# Reading a Binding Interface, One Mutant at a Time

The target is a DUF5753 domain-containing protein from Actinoalloteichus hoggarensis, possibly one domain of a longer chain. The binder is a 68-residue minibinder. Every structure and outcome here comes from computation; nothing has been tested at the bench.

Target sequence: MSYRGSSATSMVRKGVRTCSGGLIPGLLQTEEYIRAVIRGAAPNFRSSEEELRVTARMTRQQRLADGDPLHLTAVNSEAALRQCVGGIAVLGSQLEHLVTLMERHPENLDVRMIPFTAGSFDALDGSGFYLIGFASPRLPTLAWRETVTSTSLIDHTMTVREYTLACHQAEERSLDREESLRLVFGTPPRSCRERQVFQRPATRGTVDQVHP

Starting binder sequence: MSEKSLFSQLKEKIVFFLAIQKHKNGKVDKKTAEAFLERMRRIMKVDDDMYDVLKKEAEKIVAYLNSR

A model of the two together, with the target as the first chain:
């Protein structure tokens, strides 16, 4: 009965846990970062499809500042701080936003970083997922996967257990909250591969969406 | 050794933050720069001597960026 000393705490935990490697979790993303992720994953989306997904993600983020706020534990690889998403300005603003959220919500937001020095891990292929826990012990933990193009709610017990184990193992490898905050703050943003100067050309024809 | 000093890492972060502010807003707002430096001091636990040097470096960078 007592050979699993920590499992009781995880069974009664209310809130959301997320473990991902390459991107900042969706609940913590700025609007510009969201747009960059969508355009990279689905470059053929019409403007209306992009706007729907941006709005949905921005709306869910309000749960962090609610009167009864969402409790979120987010474990992320240091890679998410360094992956060039949207260019240096977008990534830089995203990292500043993450610091702001971590400082403003100490009671309900727990962001933990896995440093490169902790070795590699790949929580179920590195795609993002959420674990949704309930206060009632009669309600099972659910998993939620959201990609740019799809949403899946997973209630299959063995699959949820695999996600839970992966997230727990990632959490054990992570820095504490204060060290994680220092890592996020101390990481300078990186420009994309085609090295961009801080001065931008006024008329640059980059990736254009085809409008209907 | 092979690791950057804390001073060098923080100076690099300051340069990137201020450059991003210039890029987004056309200029670097002094109050925004000061708020960032105080945040850096608190989060990174920078001692007074290092903070004074970093603050002077940041002021030079602000003046340079706003003159462009």
């Amino acid at each position: 009965m007592s050979y699993r000393g920590s499992s009781a705490t995880s069974m009664v935990r209310k809130g959301v846990r997320t473990c991902s490697g390459g991107l900042i979790p969706g609940l913590l993303q700025t609007e510009e970062y969201i747009r960059a992720v969508i355009r990279g994953a689905a470059p053929n989306f019409r403007s209306s499809e992009e706007e729907l997904r941006v709005t949905a993600r921005m709306t869910r983020q309000q749960r962090l500042a609610d009167g009864d706020p969402l409790h979120l534990t987010a474990v992320n690889s240091e890679a998410a701080l360094r992956q060039c998403v949207g260019g240096i300005a977008v990534l830089g603003s995203q990292l500043e936003h993450l610091v702001t959220l971590m400082e403003r919500h100490p009671e309900n937001l727990d962001v933990r970083m896995i440093p490169f020095t902790a070795g590699s891990f790949d929580a179920l292929d590195g795609s993002g997922f959420y674990l949704i826990g309930f206060a009632s012990p009669r309600l099972p933990t659910l998993a939620w996967r959201e990609t740019v193009t799809s949403t899946s709610l997973i209630d299959h017990t063995m699959t949820v257990r695999e996600y839970t184990l992966a997230c727990h193992q990632a959490e054990e490898r992570s820095l504490d909250r204060e060290e994680s905050l220092r890592l996020v703050f101390g990481t300078p943003p990186r420009s994309c591969r085609e090295r961009q100067v801080f001065q931008r050309p006024a008329t640059r024809g980059t990736v254009d969406q085809v409008h209907p | 050794m092979s690791e950057k000093s804390l001073f060098s890492q923080l100076k690099e972060k300051i340069v990137f933050f201020l450059a991003i502010q210039k890029h987004k807003n056309g200029k670097v707002d002094k109050k925004t720069a000061e708020a960032f430096l105080e945040r850096m001091r608190r989060i990174m636990k920078v001692d007074d001597d290092m903070y004074d040097v970093l603050k002077k470096e940041a002021e030079k960078i602000v003046a340079y960026l706003n003159s462009r």

The starting design lays two helices against the target. The surface beneath them combines greasy residues (Ile88, Leu181, Phe185, Pro188, Pro189) with acidic ones (Glu96, Glu103, Glu178).

From the binder's helix 1, Phe16 packs on the target's Ile88, Pro188 and Pro189, Phe17 on Glu96, and Ile20 on Ala89. Lys13 hydrogen-bonds to the backbone of Phe185 and Thr187, and Lys24 bonds to Ser93. From helix 2, Phe36, Met40, Ile43 and Met44 gather around Phe185, while Arg39 and Arg42 form salt bridges with Glu103. Just beyond, Lys45 pairs with Glu178 but sits near the like-charged Arg182.

Each mutant below is compared with the template, the best design so far. A mutant that beats the template replaces it.

## His23→Tyr / Arg39→His

Problem: In the template, His23 on helix 1 only grazes the target's Ala89 and Arg200. Arg39 on helix 2 does much more: it packs on Val99 and Phe185, hydrogen-bonds to Thr100 and forms a salt bridge with Glu103. True or false: His23→Tyr / Arg39→His would boost the binder's affinity for the target.

Solution: False; predicted affinity goes down, by a large margin, and the template stays. The model finds no placement it trusts, so there are no new contacts to read. A likely factor is that His is shorter than Arg and mostly uncharged, a poor partner for Glu103, though the two mutations were not separated.

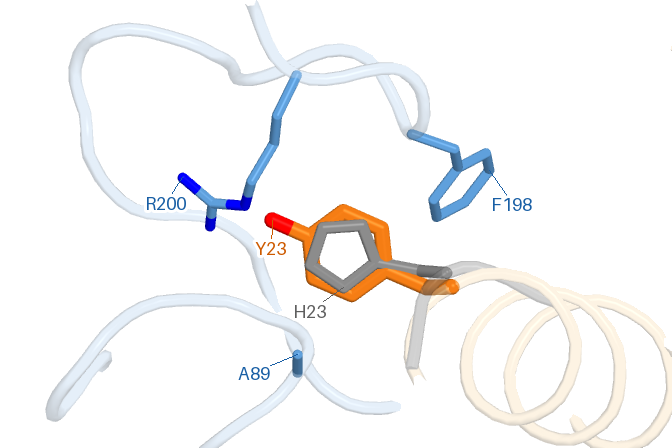
His23→Tyr near the target's Ala89, Phe198 and Arg200, laid onto the earlier pose, with the old side chain gray, the new one orange and target residues blue. These views use one predicted model apiece and draw its polar contacts as dashes; the text follows the consensus of the predictions, so the two can differ.

## His23→Tyr / Phe36→His / Arg42→Ala

Problem: His23→Tyr returns with two helix 2 mutations. Phe36 packs on the target's Phe185, and Arg42 forms a salt bridge with Glu103. Could this trio give the binder a tighter hold on the target?

Solution: No, a much looser hold is predicted, and the template is kept. Again the modelled complex is too uncertain to interpret. Ala cannot pair with Glu103, and His is less greasy than Phe beside Phe185; either loss may contribute.

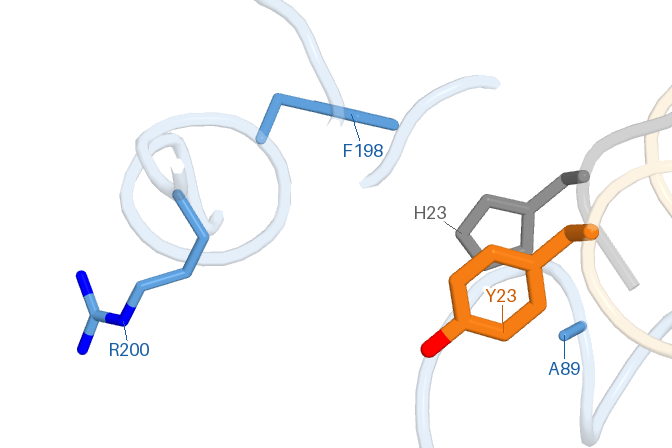
His23→Tyr beside the target's Ala89, Phe198 and Arg200.

## His23→Met / Lys24→Ser / Phe36→Trp

Problem: Here position 23 becomes Met. Lys24, which hydrogen-bonds to the target's Ser93, becomes Ser, and Phe36, resting on Phe185, becomes Trp. How does this mutant change affinity for the target?

Solution: It probably lowers it, and the predicted drop is large; the template is unchanged. No reliable pose emerges. Ser is probably too short to replace Lys24's reach to Ser93, but the larger Trp could equally be at fault.

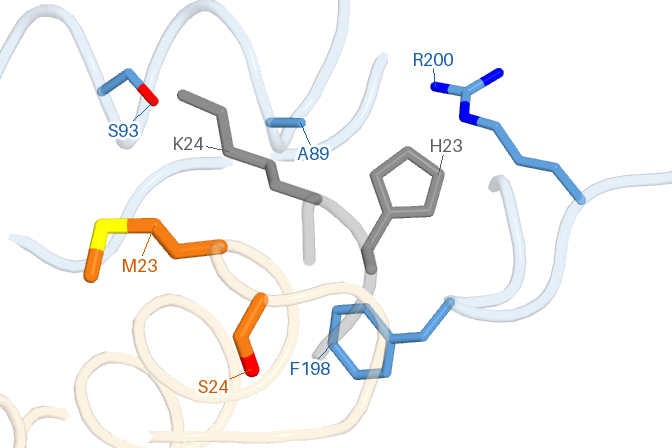
His23→Met and Lys24→Ser near the target's Ala89, Ser93, Phe198 and Arg200, laid onto the earlier pose.

## Met44→Tyr

Problem: Met44, late in helix 2, packs on the target's Arg182, Phe185 and Gly186. I would like to ask, if you don't mind, whether Met44→Tyr is bad news for the binding of the binder.

Solution: Yes, it's bad news by the model's reckoning, a plain step down, so the template stands. With a single mutation, the blame is clear even though the pose is not. Tyr is bulkier and less flexible than Met, and may not fit among these particular neighbours.

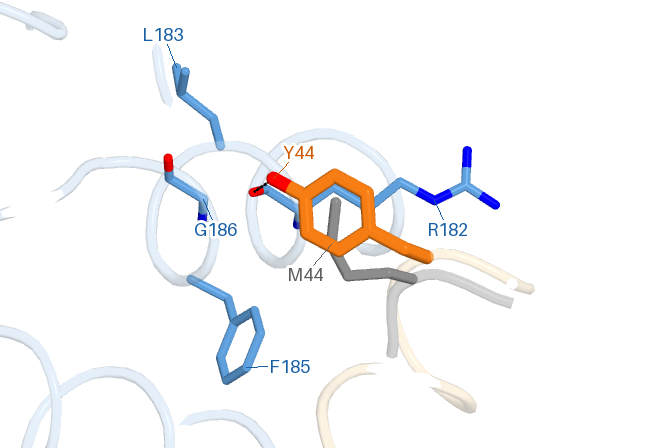
Met44→Tyr near the target's Arg182, Leu183, Phe185 and Gly186.

## Ile43→Leu / Met44→Tyr

Problem: The same Tyr now comes with a change next door. Ile43 packs on the target's Glu103, Leu181, Arg182 and Phe185, and Leu is a greasy residue of the same size but different shape. With respect to the target, would you kindly let me know whether the Ile43→Leu / Met44→Tyr variant is predicted to be an improvement on the template?

Solution: No, a step backward is predicted, and the template remains. The pose is again unclear. Since Met44→Tyr alone also fell short, this result says little about Leu43 itself, except that it doesn't rescue the Tyr.

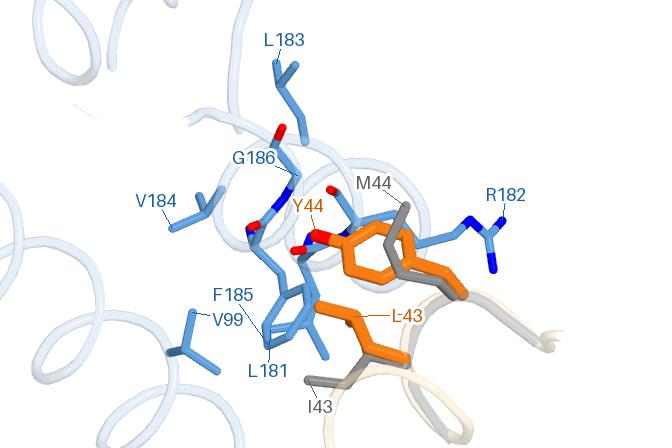
Ile43→Leu / Met44→Tyr near the target's Val99, Leu181, Arg182, Leu183, Val184, Phe185 and Gly186, laid onto the earlier pose.

## Phe16→Gln / Phe17→Leu

Problem: Phe16 packs on the target's Ile88, Pro188 and Pro189; Phe17 packs on Glu96. What does swapping them for Gln and Leu do to the binder's affinity for the target?

Solution: Nothing meaningful; predicted affinity holds steady, and the template is retained. The pose shifts a little. Gln16 still packs on Ile88 and Pro189 and adds a hydrogen bond to the backbone of Pro189, while Leu17 still packs on Glu96. The new polar contact may offset the lost aromatic surface.

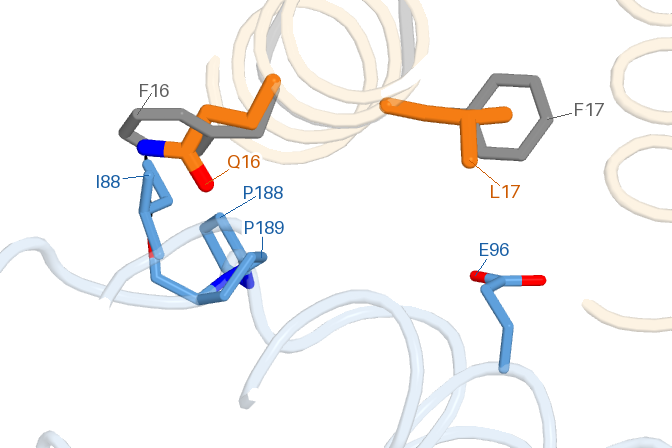
Phe16→Gln / Phe17→Leu near the target's Ile88, Glu96, Pro188 and Pro189, with the old binder laid onto the new pose.

## Gln9→Phe / Lys13→Arg / Met44→Tyr

Problem: Gln9, early in helix 1, has no steady contact. Lys13 packs on the target's Phe185 and hydrogen-bonds to the backbone of Phe185 and Thr187. Met44 packs on Arg182, Phe185 and Gly186. True or false: this triple mutation would boost the binder's affinity for the target.

Solution: True, predicted affinity goes up plainly, and this mutant becomes the template. Phe9 now packs on Gly186. Arg13 keeps the bond to Phe185's backbone and packs on Gly186 and Pro188. Tyr44 packs on Arg182 and Phe185 and hydrogen-bonds to Arg182's backbone. The pose shifts too: Ile20 gains Ile88 and Pro189, Lys24 gains Ala89, and Glu12 leaves Pro188. Because Tyr44 alone did worse, its value seems to depend on its companions, though which one matters is unresolved.

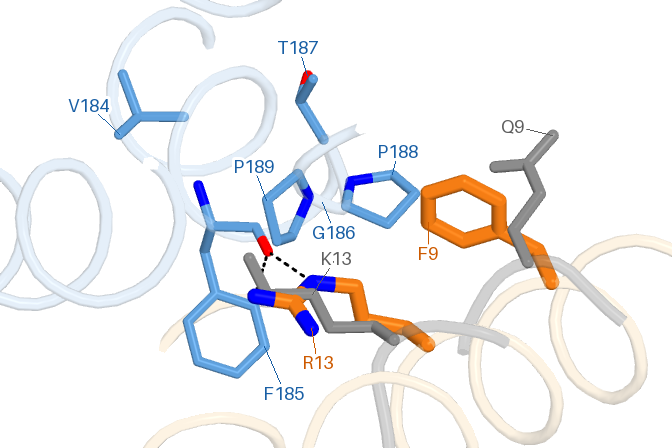
Gln9→Phe / Lys13→Arg near the target's Val184, Phe185, Gly186, Thr187, Pro188 and Pro189.

## Phe9→Trp / Arg42→Asp

Problem: Phe9 packs on the target's Gly186, and Arg42 holds Glu103 through a salt bridge. Could Phe9→Trp / Arg42→Asp give the binder a tighter hold on the target?

Solution: No, a far looser hold is predicted; the template carries on. No trustworthy pose is found. Asp42 would set a negative charge near the negative Glu103, a likely penalty, but Trp9's share is unknown.

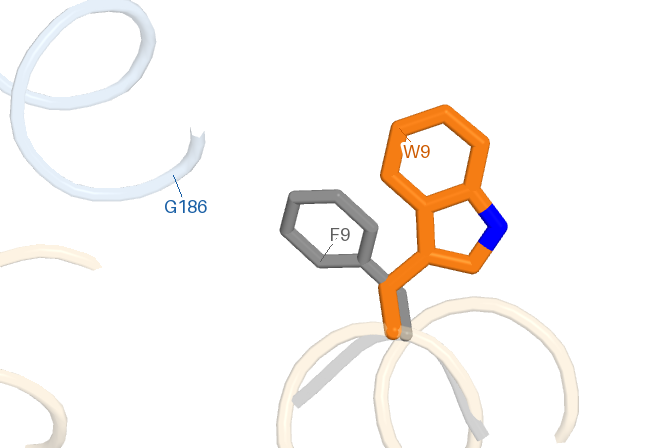
Phe9→Trp near the target's Gly186, laid onto the earlier pose.

## Ile43→Glu

Problem: In the current template, Ile43 packs on the target's Leu181, Arg182 and Phe185, and its own backbone hydrogen-bonds to Arg182. How does Ile43→Glu change affinity for the target?

Solution: It probably lowers it, and severely, so the template holds. The model loses its confident pose from this one mutation. The likely reason is that a charged side chain is a poor match for Leu181 and Phe185.

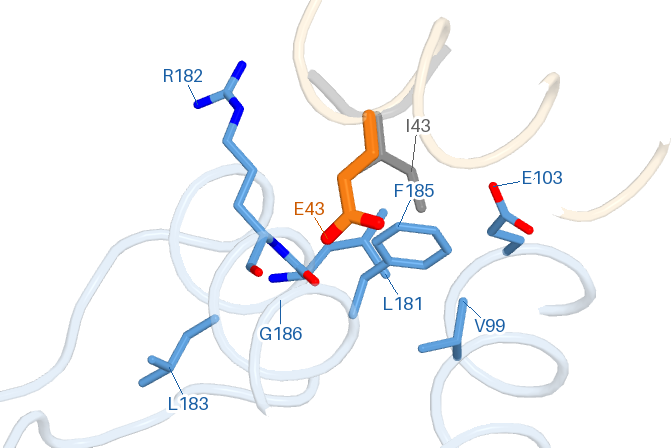
Ile43→Glu near the target's Val99, Glu103, Leu181, Arg182, Leu183, Phe185 and Gly186, laid onto the earlier pose.

## Arg39→Trp / Met40→Asn / Lys45→Met

Problem: Arg39 packs on the target's Val99, Glu103 and Phe185, bonds to Thr100 and pairs with Glu103. Met40 packs on Phe185, and Lys45 pairs with Glu178. I would like to ask, if you don't mind, whether replacing all three is bad news for the binding of the binder.

Solution: Yes, it's very bad news, as predicted, and the template is untouched. The modelled binder lands elsewhere: Trp39 packs on Val16, Ile132 and Phe134, Met45 on Gln62 and Arg63, and Asn40 touches nothing steadily. Two salt bridges vanish together, which may be why the original site no longer wins out.

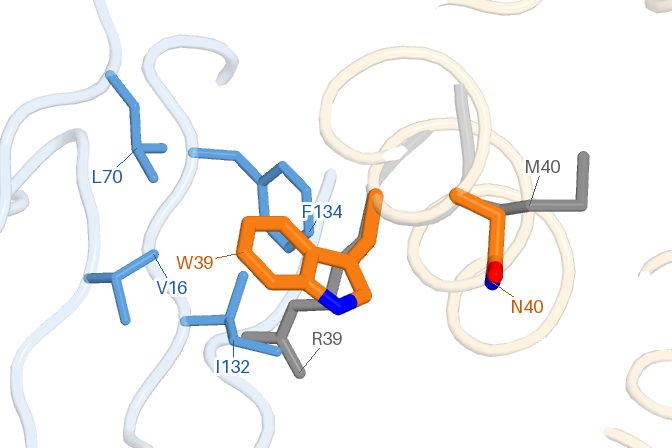
Arg39→Trp / Met40→Asn near the target's Val16, Leu70, Ile132 and Phe134, with the old binder laid onto the new pose.

## Phe17→Lys / Arg68→Gln

Problem: In the template, Phe17 only brushes the target's Glu96, and Arg68, at the chain's end, has no steady contact. With respect to the target, would you kindly let me know whether the Phe17→Lys / Arg68→Gln variant is predicted to be an improvement on the template?

Solution: Yes, a plain improvement is predicted, and it becomes the new template. Lys17 forms a salt bridge with Glu96; Gln68 still touches nothing, and Lys24 loses Ala89. Opposite charges meeting at Glu96 are the likeliest explanation, although the mutations were not tried apart.

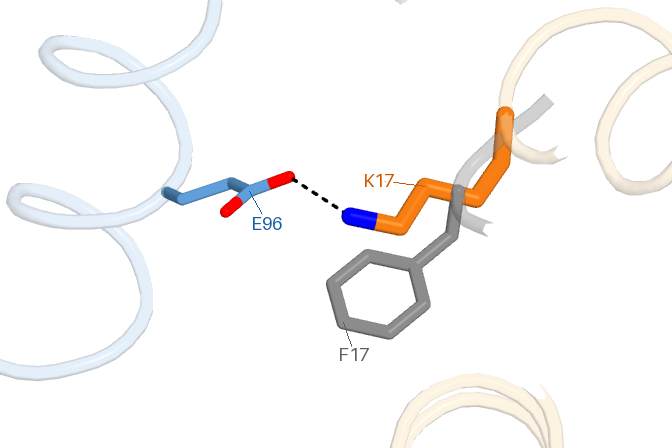
Phe17→Lys beside the target's Glu96.

## Phe36→Asp

Problem: Phe36 on helix 2 packs on the target's Phe185. What does Phe36→Asp do to the binder's affinity for the target?

Solution: It lowers it sharply, the model predicts, and the template stays. No confident pose survives. Asp is small and charged, so it probably cannot replace an aromatic ring against Phe185.

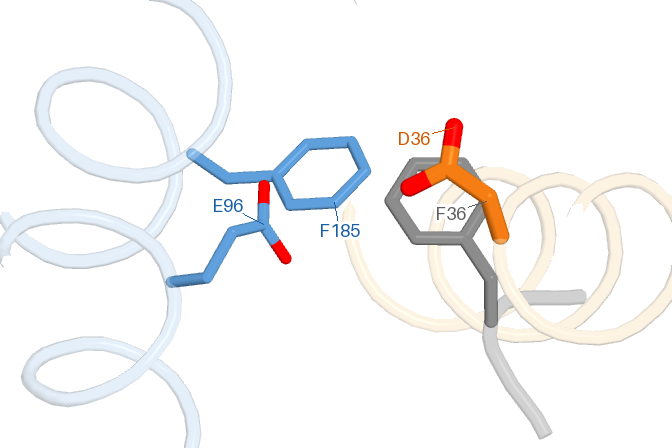
Phe36→Asp near the target's Glu96 and Phe185.

## Phe36→Ile / Lys45→Gln

Problem: Now Phe36 becomes Ile, which is still greasy, and Lys45, the salt-bridge partner of the target's Glu178, becomes neutral Gln. True or false: this pair would boost the binder's affinity for the target.

Solution: False; predicted affinity goes down, again by a lot, and the template is kept. Ile36 scarcely reaches Phe185, and Gln45 merely skims Arg182. Lys17 gains packing on Phe185 and a bond to its backbone, Arg13's backbone bond moves from Phe185 to Gly186, and Ile20 loses Ile88. The lost ring and lost charge may both matter.

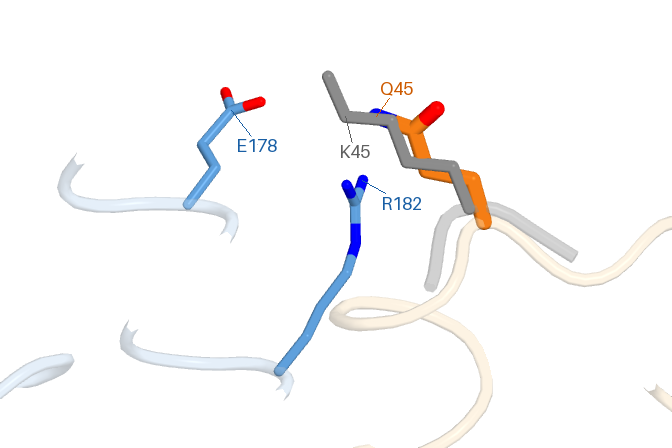
Lys45→Gln near the target's Glu178 and Arg182.

## Phe16→Ser

Problem: In the current template, Phe16 packs on the target's Pro188, Phe198 and Arg200. Could Phe16→Ser give the binder a tighter hold on the target?

Solution: Yes, a plainly tighter hold is predicted, and this mutant becomes the template. Ser16 makes only faint contact with Pro188 and Pro189, while Lys17 now also packs on Glu96. Fewer contacts at position 16 don't explain a gain; perhaps a large greasy side chain is simply not needed there.

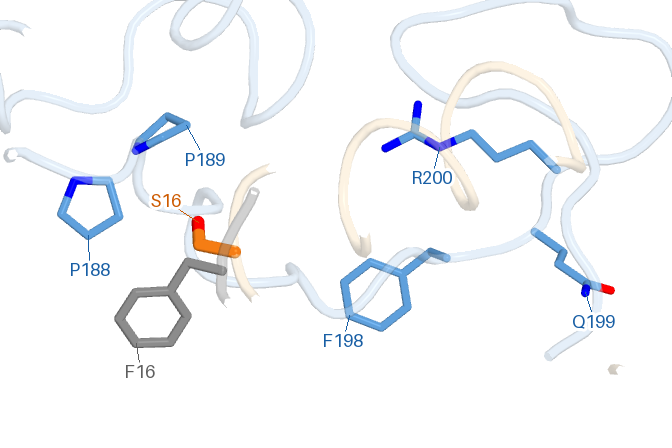
Phe16→Ser near the target's Pro188, Pro189, Phe198, Gln199 and Arg200.

## Thr32→Val / Asp52→Ala

Problem: Thr32 on helix 2 and Asp52 on helix 3 both lack steady contact with the target. How does changing them to Val and Ala alter affinity for the target?

Solution: It probably leaves it unchanged, so the template remains. Neither new residue touches the target, and the only difference noted is that Lys17 loses its packing on Glu96. Positions this far from the interface would be expected to matter little.

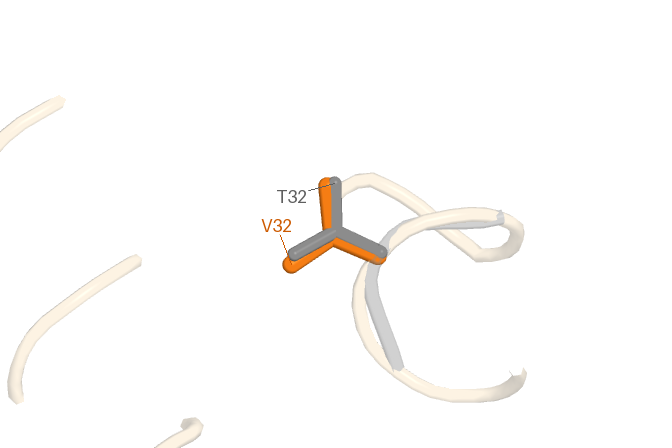
Thr32→Val, with the old binder laid onto the new pose and no target residue close enough to draw.

## Ile20→Arg / Arg39→Tyr / Tyr44→Trp

Problem: Ile20 packs on the target's Ile88 and Pro189. Arg39 packs on Val99 and Phe185, bonds to Thr100 and pairs with Glu103. Tyr44 packs on Arg182 and Phe185 and bonds to Arg182's backbone. I would like to ask, if you don't mind, whether changing all three is bad news for the binding of the binder.

Solution: Yes, it's bad news, and the predicted fall is steep; the template survives. No dependable pose appears. Tyr39 cannot supply the positive charge that faces Glu103, and Arg20 puts charge where a greasy residue sat, but the blame cannot be divided.

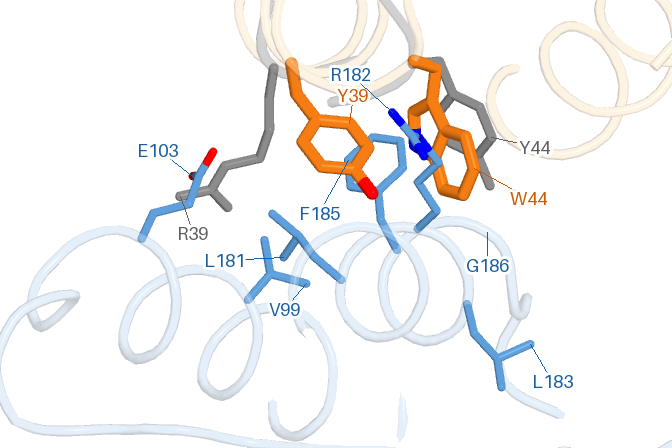
Arg39→Tyr / Tyr44→Trp near the target's Val99, Glu103, Leu181, Arg182, Leu183, Phe185 and Gly186, laid onto the earlier pose.

## The best design and what this target wants

The best design is the Phe16→Ser mutant, which also carries Gln9→Phe, Lys13→Arg, Phe17→Lys, Met44→Tyr and Arg68→Gln. It is predicted to be far better than the start.

Final binder sequence: MSEKSLFSFLKERIVSKLAIQKHKNGKVDKKTAEAFLERMRRIYKVDDDMYDVLKKEAEKIVAYLNSQ

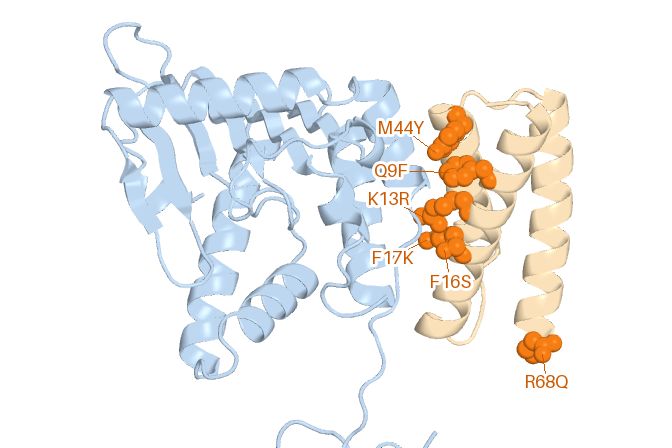
The whole final complex, with the target pale blue, the binder pale orange and the side chains that differ from the start shown as orange spheres.

The predictions favor a greasy centre ringed by positive charge. Around the target's Phe185, position 36 favors Phe: Asp alone fails badly, and His, Trp and Ile fail in company. Position 43 needs a greasy residue; Glu alone is ruinous, and Leu remains unresolved. Ile20 suits Ile88 and Pro189, though its one replacement, Arg, came with others.

Against the acidic residues, keep Arg39 and Arg42 facing Glu103, and Lys45 facing Glu178. Every mutant that lost one of them fell far behind, though never through that change alone. Lys17 facing Glu96 looks helpful, with the same caution.

Context matters at position 44, where Tyr falters alone but belongs to a winning set with Phe9 and Arg13. Position 16 tolerates small and polar: Ser improves the prediction, and Gln, tried alongside Leu17, did no harm. Avoid negative charge in the greasy centre or facing Glu103, and expect little from residues that never reach the target.